Substitutions in a nanobody against an Azospirillum lipoferum ribbon-helix-helix protein

The target was a ribbon-helix-helix domain-containing protein from Azospirillum lipoferum.

Target sequence: MKSSIVPVLCPAHQRLHHRVVIAGRHTGMALEAAFWRALRDIAVREGTTVDALCTDINRRRGSAPLPTSVRVFVVSYYRQATPALQTNSASDSASLSQDLLKEALEAMIQPDTPISGKHH

Starting nanobody, numbered sequentially along the chain: DVQLVESGGGLVQPGGSLRLSCAYSGSTSGIIFIDWYRQAPGKERELVAGIPLEDPEYADSTNYADSVKGRFTISRDSAKNTVYLQMNSLKPEDTAVYYCNADILVGDDEYNYWGQGTQVTVSS

All structures and binding outcomes described here were predicted by computation, and none was measured in an assay.

The first variant combined F33E, E54L and D108Y in the nanobody, and predicted affinity decreased. In the starting design, binder Phe33 lay against target Arg19, Glu54 hydrogen-bonded to target His17, and Asp108 formed salt bridges with target Arg15 and Arg71. The variant could not be placed reliably on the target. Loss of any of these interactions might have contributed, and the starting design remained the baseline.

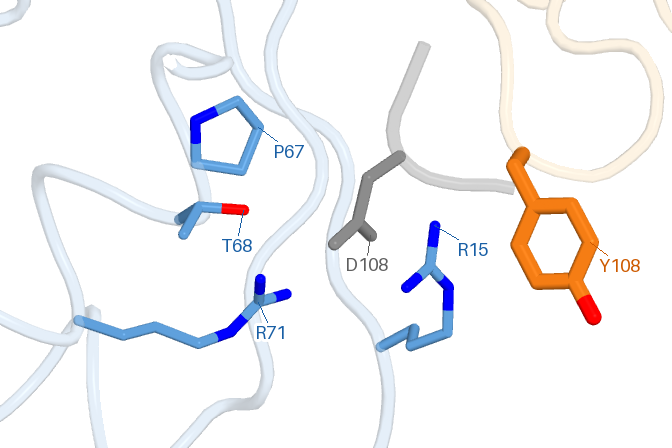
D108Y laid onto the earlier pose, with the old side chain in gray, the new one in orange, and target Arg15, Pro67, Thr68 and Arg71 in blue. Throughout, dashed lines are the polar contacts of just the one model drawn; only those that persist from model to model count as bonds in the text.

Y58N, in CDR2, left predicted binding essentially unchanged. The tyrosine had rested against target Gln14 and Leu16. Asparagine gave up those contacts but kept the main-chain hydrogen bond to target His17, which suggested that the ring contributed little in this setting. The substitution was not retained.

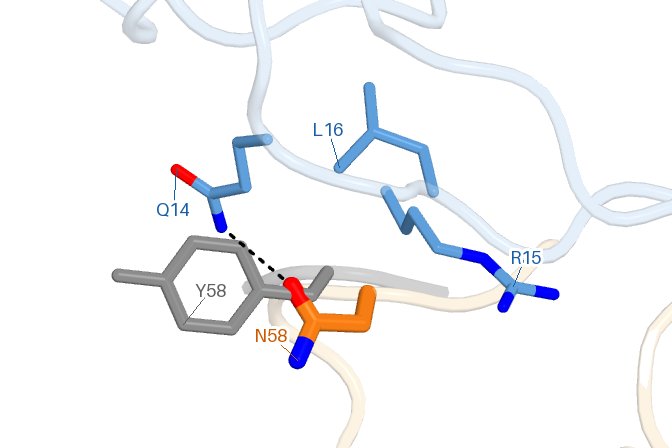
Y58N with target Gln14, Arg15 and Leu16.

With I32V, in CDR1, predicted affinity increased. Both isoleucine and valine touched target His17, so the substitution kept a branched hydrophobic side chain there while shortening it by one carbon. The smaller residue may have fitted more easily, although the contact itself did not explain the gain. This variant became the baseline.

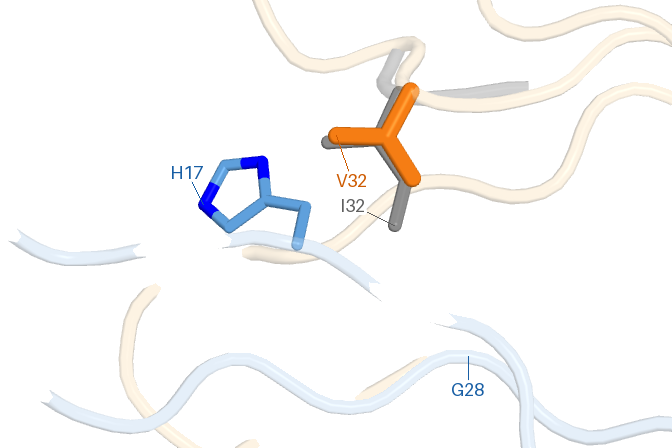
I32V beside target His17 and Gly28.

The pair F33W and G107E was predicted to impair binding. In the new baseline, binder Phe33 sat against target His17, His18 and Arg19, while the backbone of Gly107 in CDR3 hydrogen-bonded to target Arg15. No dependable binding arrangement emerged for the variant. Tryptophan may have crowded the target strand, or replacing glycine may have restricted the loop, and the two effects could not be separated.

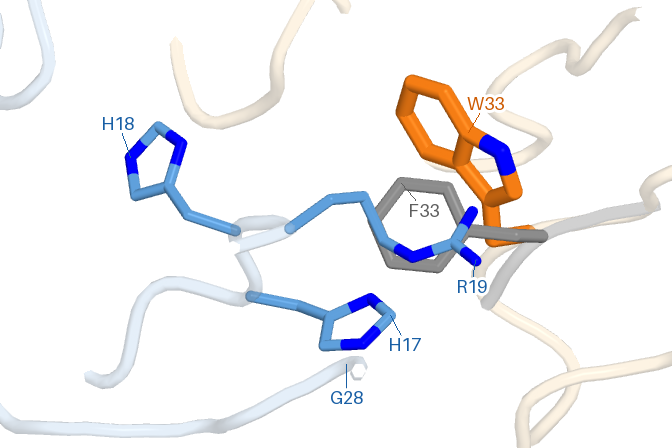
F33W with target His17, His18, Arg19 and Gly28.

D108F alone made predicted binding much weaker. In the baseline, this CDR3 aspartate met a helical part of the target, touching Pro67, hydrogen-bonding to Thr68 and forming a salt bridge with Arg71. Phenylalanine offers neither a charge nor a side-chain hydrogen bond, and is considerably larger. The variant's position on the target was uncertain, but the result suggested that this site favored a compact polar group.

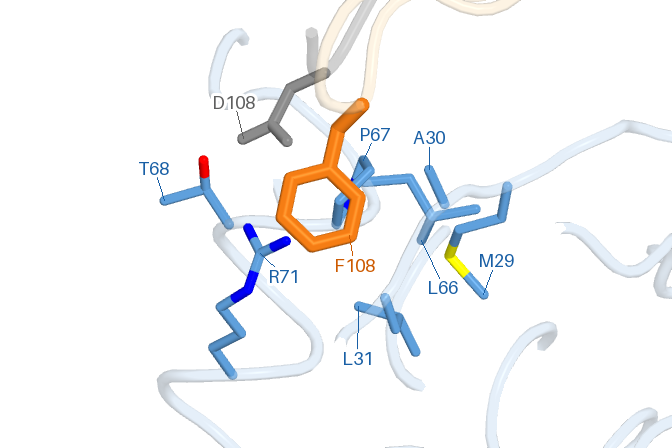
D108F laid onto the earlier pose, among target residues including Pro67, Thr68 and Arg71.

Predicted affinity fell sharply when G50E, D103L and G107P were combined. Binder Gly50 had only grazed target Arg19, Asp103 had hydrogen-bonded to the backbone of target Gly28, and the Gly107 backbone had bonded to target Arg15. Leucine cannot make the aspartate's hydrogen bond, proline constrains a loop, and glutamate needs far more room than glycine. Without a reliable model of the complex, each remained a possible cause.

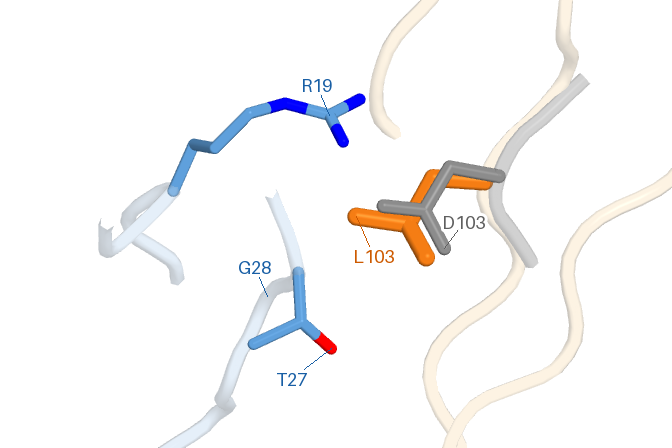
D103L near target Arg19, Thr27 and Gly28.

The single substitution F33K greatly lowered predicted affinity. It removed the CDR1 ring that had covered target His17, His18 and Arg19, and introduced a flexible, positively charged side chain where that ring had met the arginine. Lost packing and charge repulsion were both plausible explanations, though the variant's own contacts could not be established.

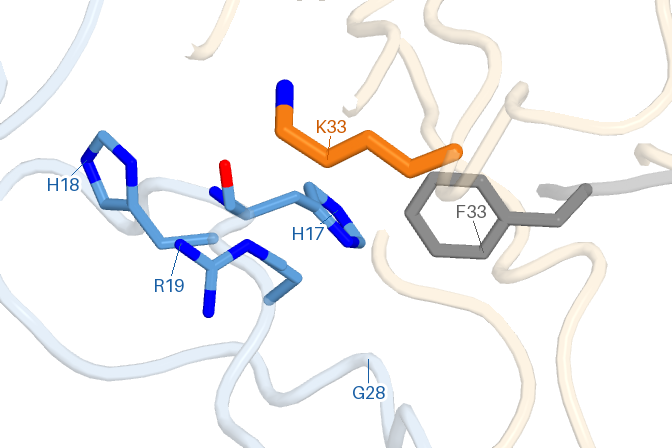
F33K with target His17, His18, Arg19 and Gly28.

A variant carrying E54T and G107T had weaker predicted binding. Binder Glu54, in CDR2, had both leaned on target His17 and hydrogen-bonded to it, and threonine may have been too short to do the same. At position 107, a branched side chain could have disturbed the backbone geometry that engaged target Arg15. The modelled complex was too uncertain to distinguish these possibilities.

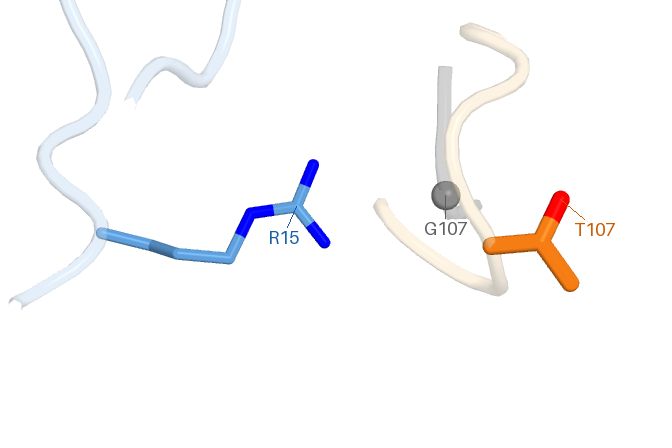
G107T beside target Arg15.

Together, D35G and E54I were predicted to impair binding severely. Binder Asp35 had formed a salt bridge with target Arg19, which glycine cannot supply, and isoleucine lacks the polar group with which Glu54 had bonded to target His17. The variant had no well-defined placement. It probably suffered from losing acidic partners for this strand, though the share of each substitution was unknown.

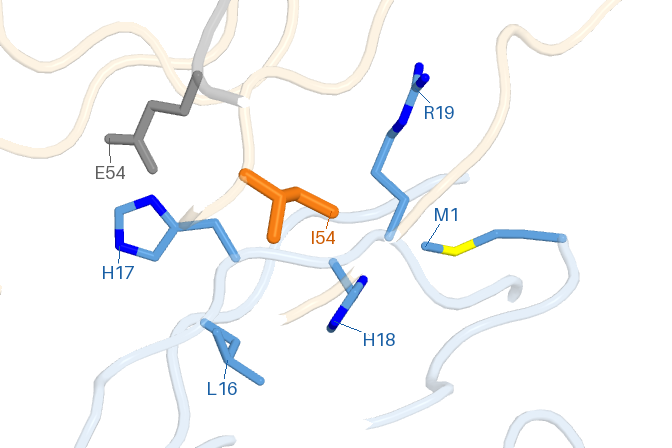
E54I laid onto the earlier pose, near target Leu16, His17, His18 and Arg19.

F33Y, D35E and D103G gave a much lower predicted affinity. Tyrosine added a hydroxyl to the ring beside target Arg19, glutamate lengthened that arginine's salt-bridge partner, and glycine removed the side chain that had bonded to target Gly28. No trustworthy structure was obtained. Even conservative changes may have been hard to accommodate here, but the loss at position 103 could equally have been responsible. The baseline still carried only I32V.

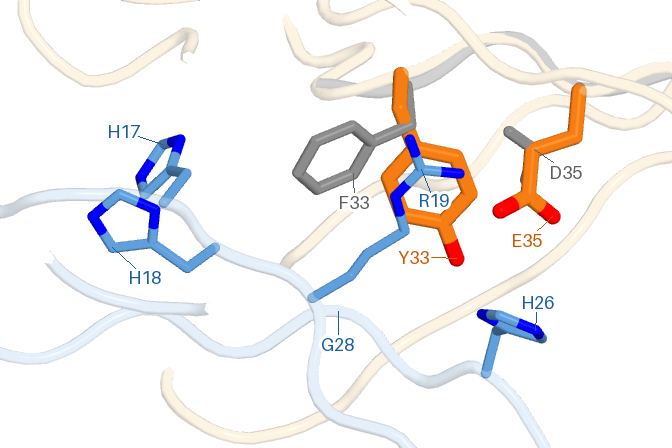
F33Y and D35E laid onto the earlier pose, with target His17, His18, Arg19, His26 and Gly28.

The CDR3 substitutions D103E and D109Y were predicted to improve binding. Glu103 kept the hydrogen bond to the backbone of target Gly28, and also formed a salt bridge with target Arg19 and a hydrogen bond to target His17. Tyr109 rested on target Pro65, whereas the aspartate had made no consistent contact. Elsewhere, binder Tyr58 and Asp60 gained main-chain hydrogen bonds to target His17, while Phe33 lost contact with target His18, and Leu105 with target Gly28 and Met29. The longer reach of glutamate, the ring against proline, or both may have helped. The pair joined I32V in the baseline.

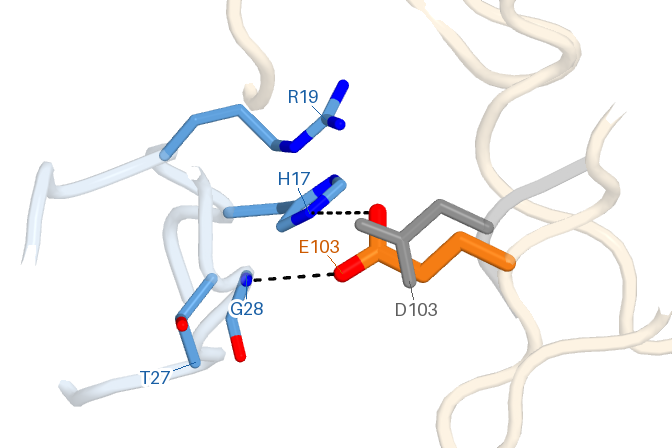
D103E with target His17, Arg19, Thr27 and Gly28.

Predicted binding became much stronger with E103Q, L105F and E110D, all in CDR3. Leu105 had touched target His17 and Ala30, and the broader phenylalanine also covered target Gly28 and Met29. Gln103 gave up the interactions with target Arg19 and His17, but kept the bond to the Gly28 backbone, lay against that glycine and hydrogen-bonded to target Thr27. The shorter Asp110 lost the glutamate's bond to target Gly28 and only brushed Thr27.

Beyond the substituted positions, binder Phe33 gained contacts with target His18 and Gly28, and framework Asn63 hydrogen-bonded to target Arg19. The main-chain bonds from binder Tyr58 and Asp60 to target His17 disappeared. Because glycine leaves a strand surface open, closer packing around target Gly28 was a plausible source of the gain, although no substitution was tested separately. All three were carried forward.

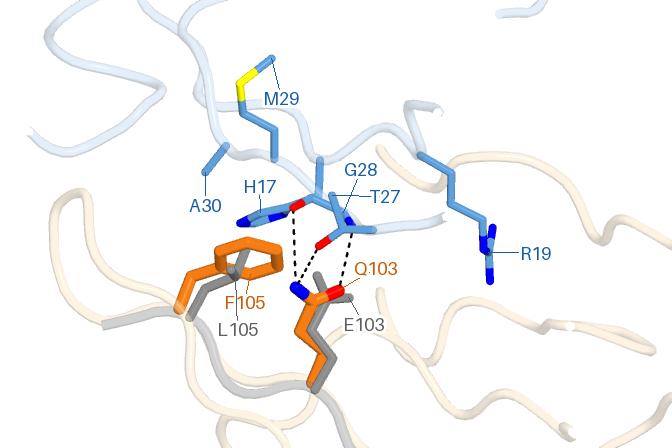
L105F and E103Q with target His17, Arg19 and the stretch from Thr27 to Ala30.

Combining I51L, Y58S and Y109E decreased predicted affinity. Binder position 51 made only marginal contact with target Arg19 as either residue. Ser58 lost the tyrosine's contacts with target Gln14 and Leu16, and Glu109 lost the contact with target Pro65. Binder Asp108 gained a salt bridge to target Arg15 but also left Pro65, while Gly107 lost its bond to that arginine and Asn63 no longer lay against target Arg19. Since removing the Tyr58 ring had earlier been neutral, Y109E was a likelier cause, though this remained an inference.

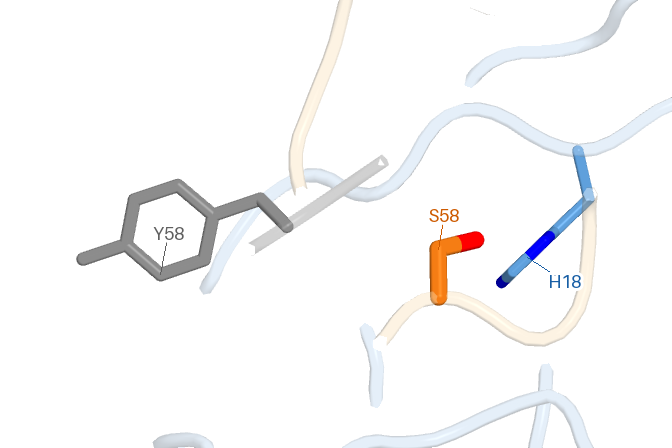
Y58S near target His18, with the old binder laid onto the new pose.

For F33S with E54Y, predicted affinity was far lower. Binder Phe33 had by then spanned target His17, His18, Arg19 and Gly28, a surface too broad for serine to cover. Tyrosine replaced the carboxylate beside target His17 with a bulky neutral ring. The variant could not be positioned with confidence, but its outcome agreed with those of the earlier variants altered at either site.

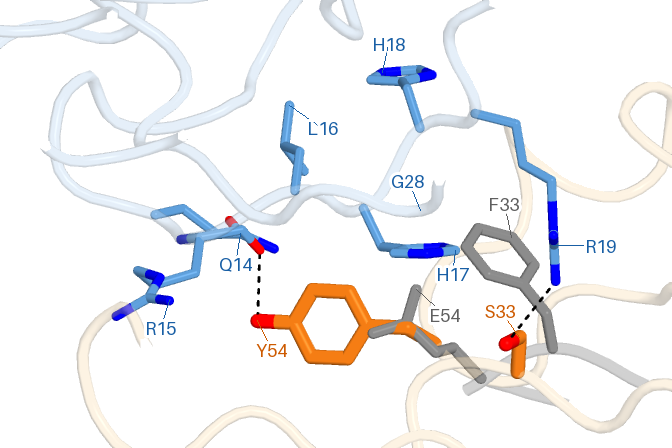
F33S and E54Y with target Gln14 through Arg19 and Gly28.

On its own, D108S weakened predicted binding. Serine kept the contact with target Pro65 and the hydrogen bond to target Thr68, but lost target Pro67 and exchanged the salt bridge with target Arg71 for a hydrogen bond. Binder Tyr37, Tyr58 and Asp60 gained hydrogen bonds to the target backbone, while packing was lost between Phe33 and target His18 and between Glu54 and target His17. The penalty was smaller than that of D108F on an earlier baseline, suggesting that a small polar residue could partly replace aspartate but that the charge mattered. Asp108 was kept.

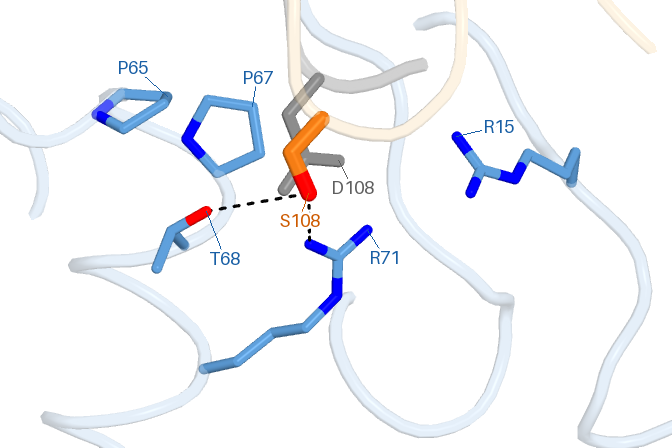
D108S with target Arg15, Pro65, Pro67, Thr68 and Arg71.

D35S paired with D110E caused a large decrease in predicted affinity. Ser35 made no lasting target contact, so the salt bridge to target Arg19 was gone. Glu110 gained a hydrogen bond to target Thr27, and binder Asp60 came to lie against Arg19, but these did not compensate. Glutamate had occupied position 110 in earlier baselines, which pointed to the lost salt bridge as the more probable cause without isolating it. The variant was discarded.

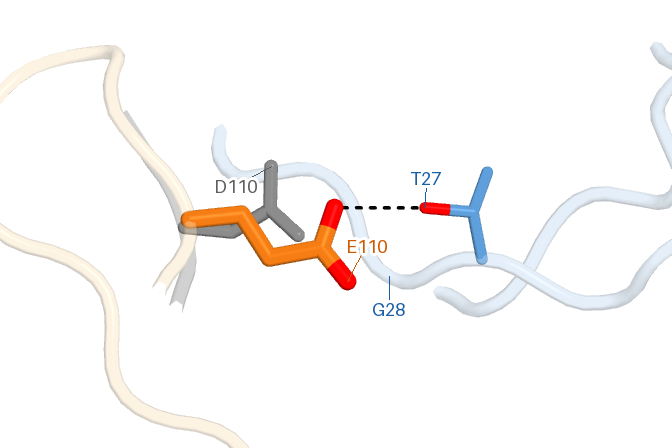
D110E beside target Thr27 and Gly28.

The best design overall carried I32V, D103Q, L105F, D109Y and E110D relative to the start. Its predicted binding was much stronger than that of the starting nanobody, and its interface was modelled with moderate confidence.

Final sequence: DVQLVESGGGLVQPGGSLRLSCAYSGSTSGIVFIDWYRQAPGKERELVAGIPLEDPEYADSTNYADSVKGRFTISRDSAKNTVYLQMNSLKPEDTAVYYCNAQIFVGDYDYNYWGQGTQVTVSS

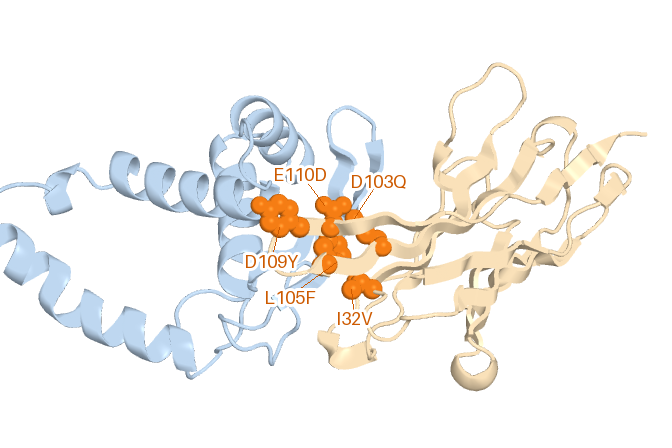
The whole final complex, with the target in pale blue, the binder in pale orange and the side chains that differ from the start as orange spheres.

Overall, the predictions favored a binder that covered the target strands around His17, Arg19 and Gly28 with aromatic rings and met the target's arginines with acidic side chains. Phenylalanines at binder positions 33 and 105 supplied that cover, with valine preferred to isoleucine at 32. Binder Asp35 paired with target Arg19, Asp108 with target Arg71, and Glu54 hydrogen-bonded to target His17. Single substitutions supported Val32, Phe33 and Asp108 directly. Phe105, the neutral polar Gln103, the aromatic Tyr109 against target Pro65, and Asp110 were favored only as parts of combinations. Framework Leu47, Asp60, Ser61 and Asn63 also contacted the target but were never varied.

The predictions disfavored a positive charge at binder position 33 and either a bulky ring or loss of the negative charge at 108. Every variant that replaced Asp35, Glu54 or Gly107 also had lower predicted affinity, always alongside other substitutions, so keeping those acids and the flexible glycine was the better-supported choice.